# Mutating a minibinder against Aeropyrum methylenetetrahydrofolate reductase

The target is methylenetetrahydrofolate reductase (NAD(P)H) from Aeropyrum: MELKPVYGLEMAAKALKYLSFADKIDIPDQPVGVAFSSPIAASYLSCRVGGERIVAHIRTVDFSAHSLKAIVKTLSSLGVSNIVLLRGDPLGREVGLKPEEAYEIAARYRERFGVKLGFILSLRRSVQEMFERLRLNPDFVLVLNSSKHYLWKLEKIRQAYAGEVIAYLVIATEKSVRLLQGRITSAMYTENEVLDLAEKMVSGRLVDGVLVSAPGDDAVLERVARRVKRYG

The starting design is a helical minibinder of 83 residues: RYEGLSVSEQKRRARRRAEAFDAFLSDFERRYPDGIGSLYDVLRDYPHLSVPEQAQQLRERGLSPAALDAFLRAARDIDLADL

In silico complex, binder last:
Amino acid sequence: MELKPVYGLEMAAKALKYLSFADKIDIPDQPVGVAFSSPIAASYLSCRVGGERIVAHIRTVDFSAHSLKAIVKTLSSLGVSNIVLLRGDPLGREVGLKPEEAYEIAARYRERFGVKLGFILSLRRSVQEMFERLRLNPDFVLVLNSSKHYLWKLEKIRQAYAGEVIAYLVIATEKSVRLLQGRITSAMYTENEVLDLAEKMVSGRLVDGVLVSAPGDDAVLERVARRVKRYG
Amino acid sequence: RYEGLSVSEQKRRARRRAEAFDAFLSDFERRYPDGIGSLYDVLRDYPHLSVPEQAQQLRERGLSPAALDAFLRAARDIDLADL
Repeated sequence: MELKPVYGLEMAAKALKYLSFADKIDIPDQPVGVAFSSPIAASYLSCRVGGERIVAHIRTVDFSAHSLKAIVKTLSSLGVSNIVLLRGDPLGREVGLKPEEAYEIAARYRERFGVKLGFILSLRRSVQEMFERLRLNPDFVLVLNSSKHYLWKLEKIRQAYAGEVIAYLVIATEKSVRLLQGRITSAMYTENEVLDLAEKMVSGRLVDGVLVSAPGDDAVLERVARRVKRYG
Repeated sequence: RYEGLSVSEQKRRARRRAEAFDAFLSDFERRYPDGIGSLYDVLRDYPHLSVPEQAQQLRERGLSPAALDAFLRAARDIDLADL
């Protein structure tokens, strides 16, 4: 379940509520322009809800090798054990790490600190590009663009990849579309499409879990997350 | 032409285009696996070019005549799907 960071005690209250019916909270790292930092929000929440229930994101484009080591070590020490490495949109000059470089740096700490490292994997990429990333043997992948047209790619991943596969499904609502329109490249689905996709993927054992997101629409997000929980 | 469309109709049109686009990309990769990388590159790097200009970029990258024809037909069909 994806939590859009908000300020202060409201964020902790949302996290506690969401964890009453979701296994984990996913915190995006500035997906559309400058916004709340996922590592900082995750660090704050780890003191309230247990870090093992948090999935933090790191925009690797914003980090050097040194700063990446520092932030991974800090998150690990706070018990935040699920870390997604993604490039992120450059906000100016292209500086910092590619996700694969960040993975090689952070993987040295994976066993020592008990962290799981994951990537974003888009099904709108060629099979070759997907497997270039999977060959790094990440602990898990968040899979974008899991439309019905790409389910055959999930089957290929399942046959060849032993790590966890989590379908990342963004719900199209009036609020989420307004917030994300023109700013993201990933697919958005109606509430019914998300429910149908989640049921097919879970019952077909194509994924190990589902991550639902509806930025700006907490009511729809909660309703869908509760229904998807029943599938698993 | 878009000026007369409601917000709900604009959203429905965008969804139909996205669906047609995903269907095309999936089918193209199955039929032309060696060409899908070039297609993604041209669409990413040259989104501002006209469809014929994008087709020329794909031709220069070595797409087969059949793959180019599939791209041209799909681009036409996607543009018309909203009418």

The starting design lays helix 1 against the target's surface around R124 and H149. Binder E19, D22 and E29 form salt bridges with target K148, R124 and K153, respectively, while binder S26 sits among target H149, Y150 and W152. From helix 2, binder Y40 rests against target R124 and R125. Throughout, residues numbered above 100 are the target's, and all others are the binder's.

However plausible, the structures and binding effects described here are only computed predictions. Each candidate is made from the current lead, the best design so far.

## D22S, S26Y and E29L

Q: Can I order D22S, S26Y and E29L together without worrying about losing binding?

A: No, predicted binding drops. On helix 1, D22 and E29 give up the charges that pair with R124 and K153, and a bulky ring replaces the small, hydrogen-bonding S26. No reliable complex emerges, and the three effects cannot be separated.

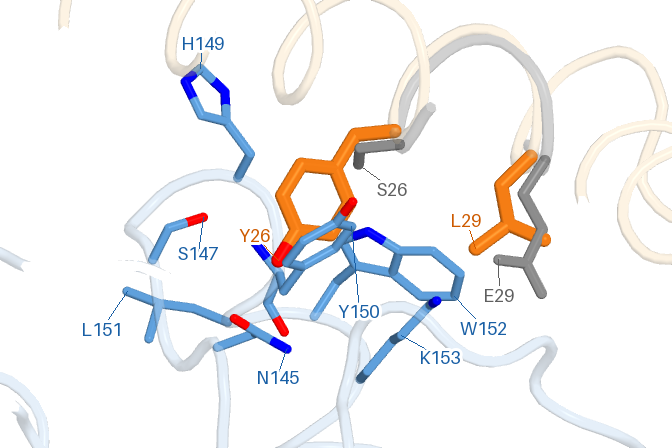
S26Y and E29L are laid onto the earlier pose near target H149, W152 and K153, with old side chains gray, new ones orange and target residues blue. Dashes in these pictures mark polar contacts in a single prediction; the description keeps to bonds found in a majority of the models.

## E29Y

Q: Should the E29Y candidate bind worse than the current lead?

A: Yes, it is predicted to bind worse, and its placement is uncertain. E29 pairs with K153, hydrogen-bonds to the V127 backbone and touches S126 and W152. A neutral ring probably cannot replace that carboxylate.

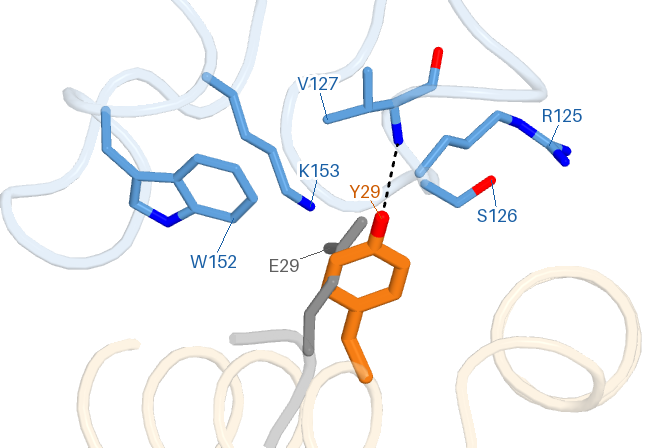
E29Y is shown with target S126, V127, W152 and K153.

## D22K, R30K and I36E

Q: Would D22K, R30K and I36E hurt how this binder sticks?

A: Yes, they are predicted to hurt. Originally D22 pairs with R124, R30 leans on W152, and I36 of helix 2 touches S126. Reversing the charge facing R124 is a plausible cause, though the mutations come together and yield no dependable pose.

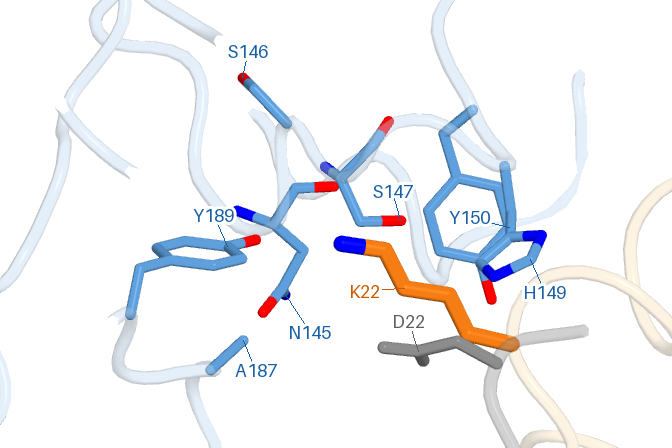
D22K is overlaid on the earlier pose near target S147, H149 and Y150.

## A18E and F21I

Q: Does the candidate with A18E and F21I retain, exceed or fall short of the current lead's binding?

A: It exceeds it in the prediction and becomes the current lead. Neither helix 1 position contacts the target steadily before or after, and E19 stops packing against H149, so the contacts do not explain the gain.

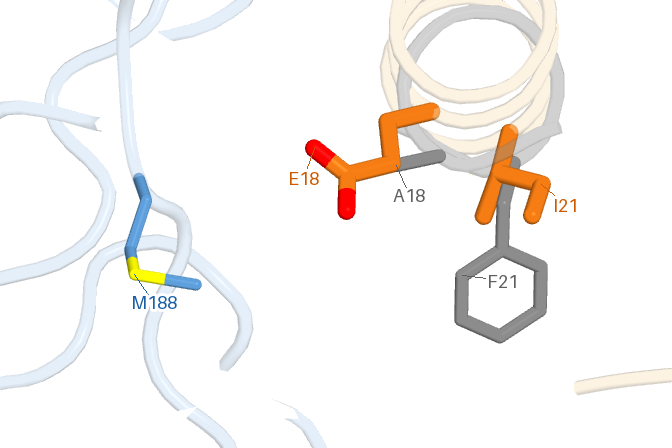
A18E and F21I are shown with target M188.

## E29K and R44N

Q: Can I order E29K with R44N and expect to keep binding?

A: No, predicted binding drops sharply, with no convincing complex. R44, on helix 2, has no steady contact in the current lead. K29 puts a positive charge where glutamate pairs with K153, making it the likelier, though unproven, cause.

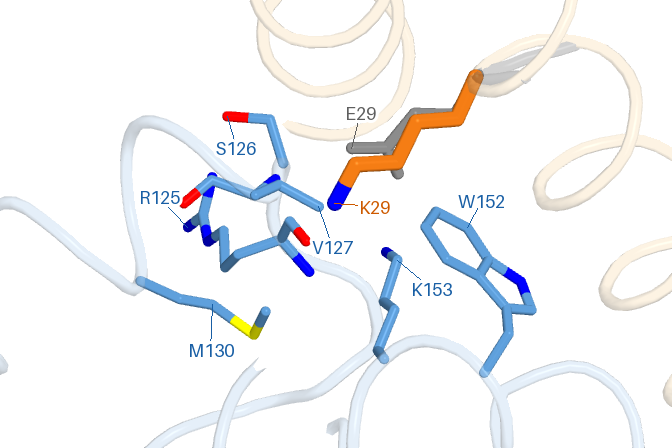
E29K is overlaid on the earlier pose near target V127, W152 and K153.

## R15N

Q: In choosing what to keep, should we expect R15N to bind worse than the current lead?

A: No, predicted binding is about the same, and the lead stays. On helix 1, R15 touches Y189 and forms a salt bridge with E193; the shorter asparagine only grazes M188 and E193. The binder shifts and E19 regains its packing against H149, which may compensate.

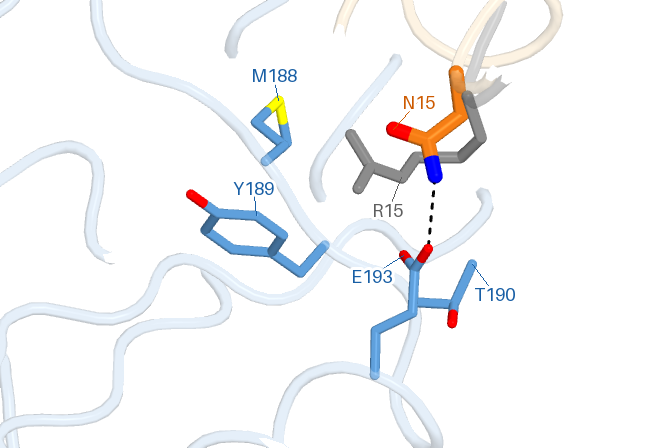
R15N is shown with target M188, Y189 and E193.

## D22L and E29R

Q: Would D22L and E29R weaken the binder's hold?

A: Yes, they are predicted to hurt badly. Both acids lose the charge that pairs them with R124 and K153, and leucine cannot repeat the hydrogen bond from D22 to Y150. Without a trustworthy pose, this explanation remains an inference.

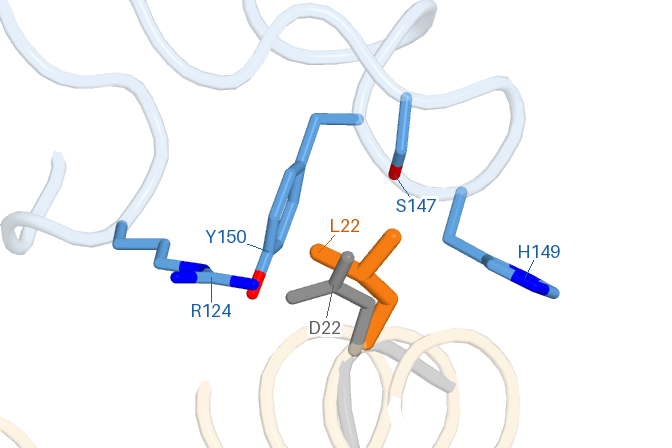
D22L is overlaid on the earlier pose near target R124, H149 and Y150.

## R44E

Q: Does R44E retain, exceed or fall short of the current lead's binding?

A: It falls far short in the prediction. An acid near target R125 might look attractive, but R44 has no steady contact to lose and E44 cannot be placed reliably. The contacts leave this result unexplained.

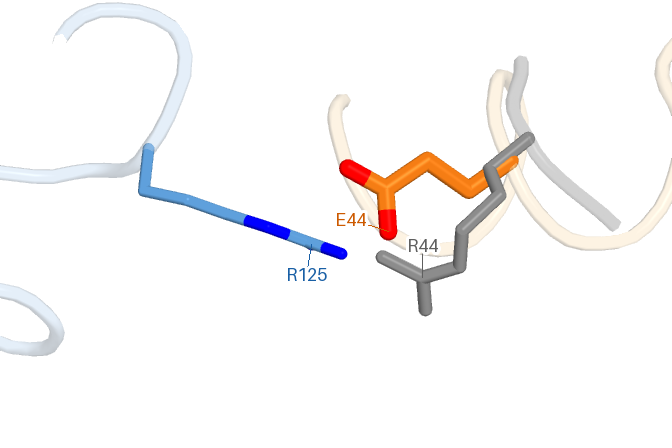
R44E is overlaid on the earlier pose near target R125.

## E18S

Q: Can I order E18S without worrying about losing binding?

A: Yes, predicted binding improves, and E18S joins the current lead. Glutamate has no steady partner here, whereas S18 hydrogen-bonds to R124 as the binder shifts. A small side chain may let helix 1 settle more favorably.

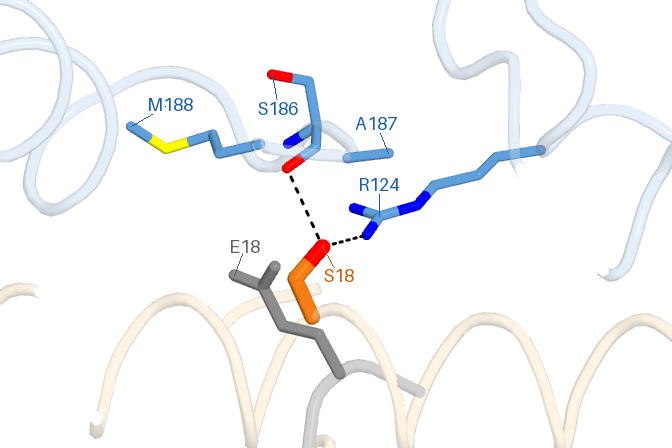
E18S is shown with target R124, S186 and M188.

## K11E

Q: Should the K11E candidate bind worse than the current lead?

A: Yes, it is predicted to bind far worse, with no well-defined pose. K11, early in helix 1, lies against T173. An acid there may be repelled by nearby target E174.

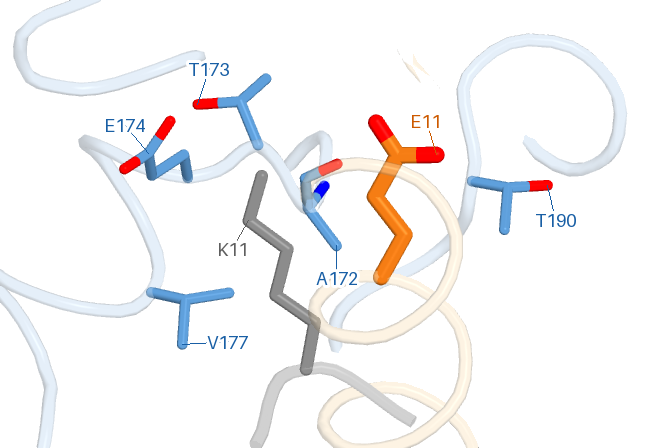
K11E is shown with target A172, T173 and E174.

## K11Y, R17V and E19P

Q: Would K11Y, R17V and E19P hurt how this binder sticks?

A: Yes, they are predicted to hurt. In a shifted pose, Y11 trades T173 for A172 and V177, while position 17 still has no steady contact. P19 merely brushes H149, losing glutamate's hydrogen bond there and its salt bridge with K148. Proline may also distort the middle of helix 1, though its effect is not isolated.

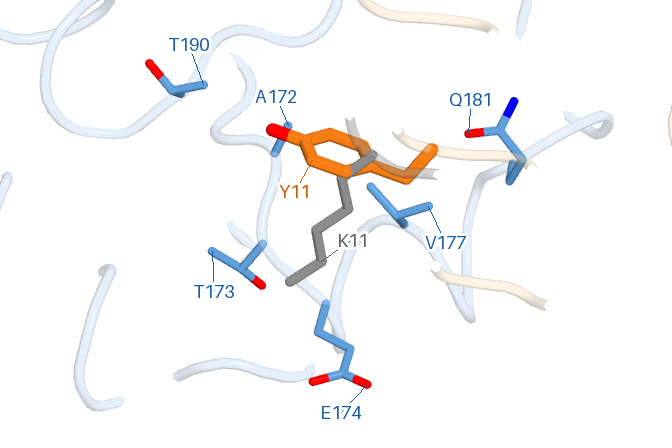
K11Y is shown with target A172, T173 and V177.

## R15K

Q: Does R15K retain, exceed or fall short of the current lead's binding?

A: Its predicted binding falls short. Lysine keeps the E193 salt bridge but loses arginine's hold on Y189 and the M188 backbone, and E19 loses its hydrogen bond to H149. Since asparagine is tolerated in an earlier lead, the indirect loss at H149 may matter as much as the local ones.

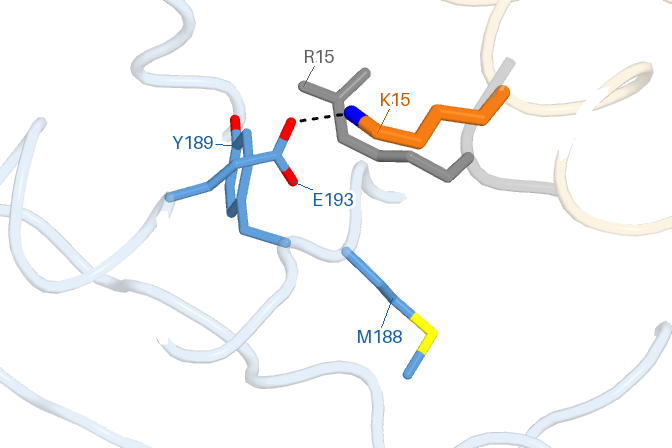
R15K is shown with target M188, Y189 and E193.

## D22E

Q: Can I order D22E and expect to keep binding?

A: No, predicted binding drops steeply. Glutamate keeps the R124 salt bridge and the packing against H149 and Y150, but hydrogen-bonds to S147 instead of Y150. Elsewhere, R15 leaves Y189 and E19 loses its H149 hydrogen bond. The extra methylene seems to disturb a close fit.

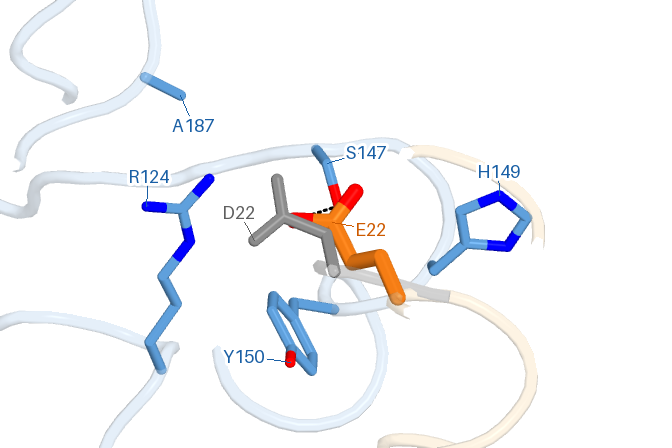
D22E is shown with target R124, S147, H149 and Y150.

## V7P, Q10I and E19D

Q: Should we expect the candidate with V7P, Q10I and E19D to bind worse than the current lead?

A: No, it is predicted to bind better, and all three mutations carry forward. Where V7 has no steady contact, P7 meets E174 and R178; where Q10 skims V177, I10 packs against it and Q181. Proline generally fits best near the start of a helix, as here. D19 keeps only the H149 hydrogen bond, giving up the K148 salt bridge. The added packing may drive the gain, but no mutation is tested alone.

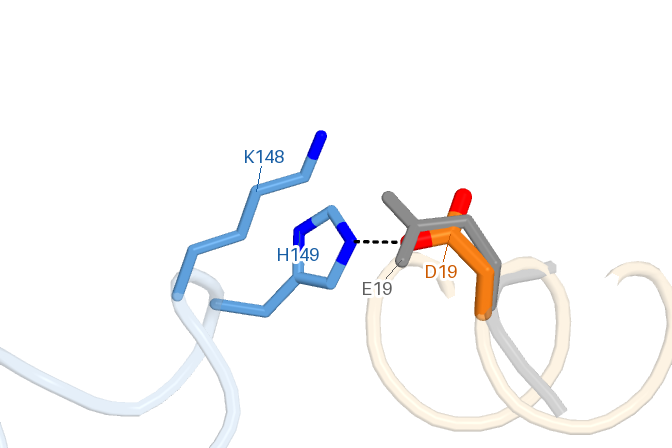
E19D is shown with target K148 and H149.

## S8H, A23H and D82H

Q: Would S8H, A23H and D82H weaken the binder's hold?

A: No real effect is predicted, so the current lead stays. Position 8 still grazes E174, position 23 still rests on H149, and position 82, on helix 4, loses a faint touch with T185. D22 recovers a hydrogen bond to Y150 without evident net benefit.

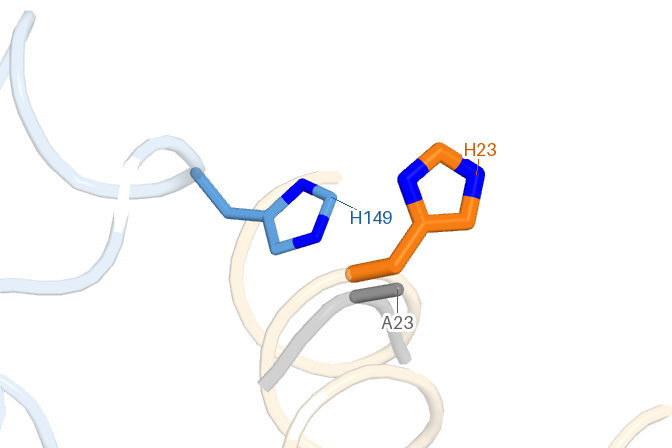
A23H is shown with target H149.

## K11L

Q: Does K11L retain, exceed or fall short of the current lead's binding?

A: It exceeds it in the prediction and is kept. K11 touches A172, T173 and V177; leucine keeps the first two while P7 picks up V177. D22 regains its Y150 hydrogen bond, and Y40 loses one to the R124 backbone. Leucine plausibly suits this largely nonpolar patch by covering it without burying a charge.

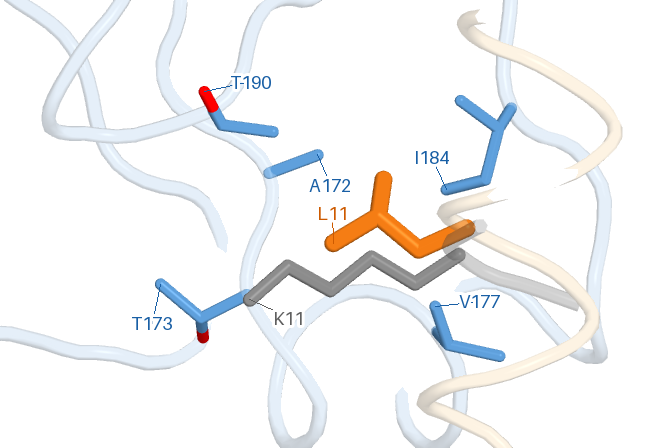
K11L is shown with target A172, T173 and V177.

## D19Q and Y40Q

Q: Can I order D19Q with Y40Q without worrying about losing binding?

A: No, predicted binding drops heavily. Q19 loses the H149 hydrogen bond and scarcely reaches E193. Y40 spreads across R124, R125 and S126, whereas Q40 engages only R124, adding a hydrogen bond to its backbone. The binder shifts, bringing R15 onto T190 and L25 onto R124 but pulling P7 off V177 and R178, and A14 off I184. Either mutation could be responsible.

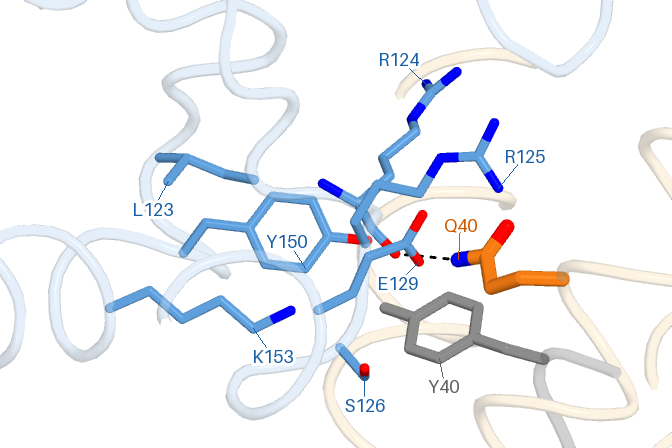
Y40Q is shown with target R124, R125 and S126.

## G35K, P52E and D82G

Q: Should the candidate with G35K, P52E and D82G bind worse than the current lead?

A: Yes, it is predicted to bind far worse. These positions, on helices 2, 3 and 4, have no steady target contact before or after. Yet the binder moves: P7 leaves V177 and R178, S8 leaves E174, Y2 and A14 meet V177, and I10 meets E174. Changing glycines and prolines may alter the fold, but direct contacts offer no explanation.

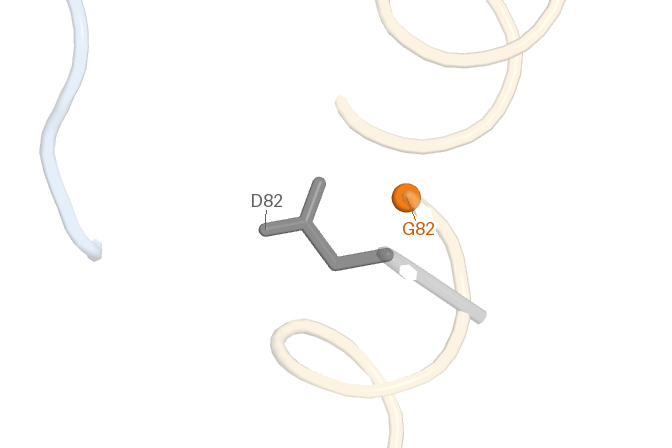
D82G is shown with the old binder laid onto the new pose and no target residue close enough to draw.

## The final design and what this target wants

The best design is the K11L candidate, which carries V7P, Q10I, K11L, A18S, E19D and F21I and is predicted to bind far better than the start.

Its sequence is: RYEGLSPSEILRRARRRSDAIDAFLSDFERRYPDGIGSLYDVLRDYPHLSVPEQAQQLRERGLSPAALDAFLRAARDIDLADL

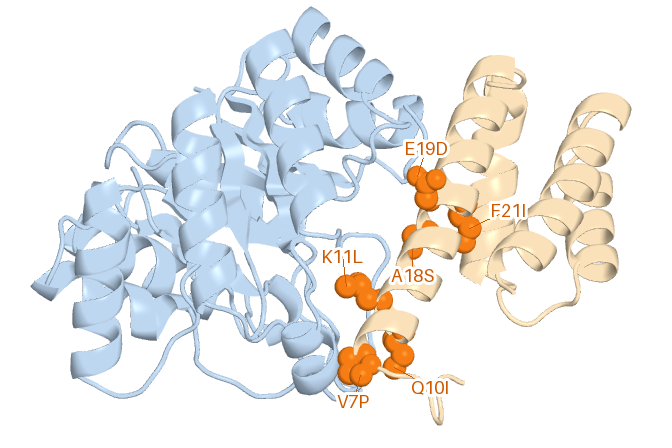
The final complex shows the target in pale blue, the binder in pale orange and the side chains that differ from the start as orange spheres.

The predictions favor a long helix 1 with a nonpolar beginning and precisely placed acids further along. Binder P7, I10, L11 and A14 cover the target patch formed by A172, T173, V177 and I184. Binder D22 pairs with R124 and hydrogen-bonds to Y150, while E29 engages K153 and the V127 backbone. Every candidate that replaces either acid fares worse, even with glutamate at position 22.

Between these regions, the favored design has a small S18, whose backbone hydrogen-bonds to R124, and an I21 that packs against the same arginine. D19 hydrogen-bonds to H149, and S26 to W152 and the H149 backbone. R15 reaches M188, Y189 and E193, although asparagine is tolerated there in an earlier lead. From helix 2, the broad ring of Y40 covers R124 through S126.

The predictions argue against acids at positions 11 and 44, and against assuming that swaps preserving charge, such as R15K and D22E, are harmless. More tentatively, because those mutations come in groups, they discourage proline in the middle of helix 1 and changes to glycines and prolines away from the interface.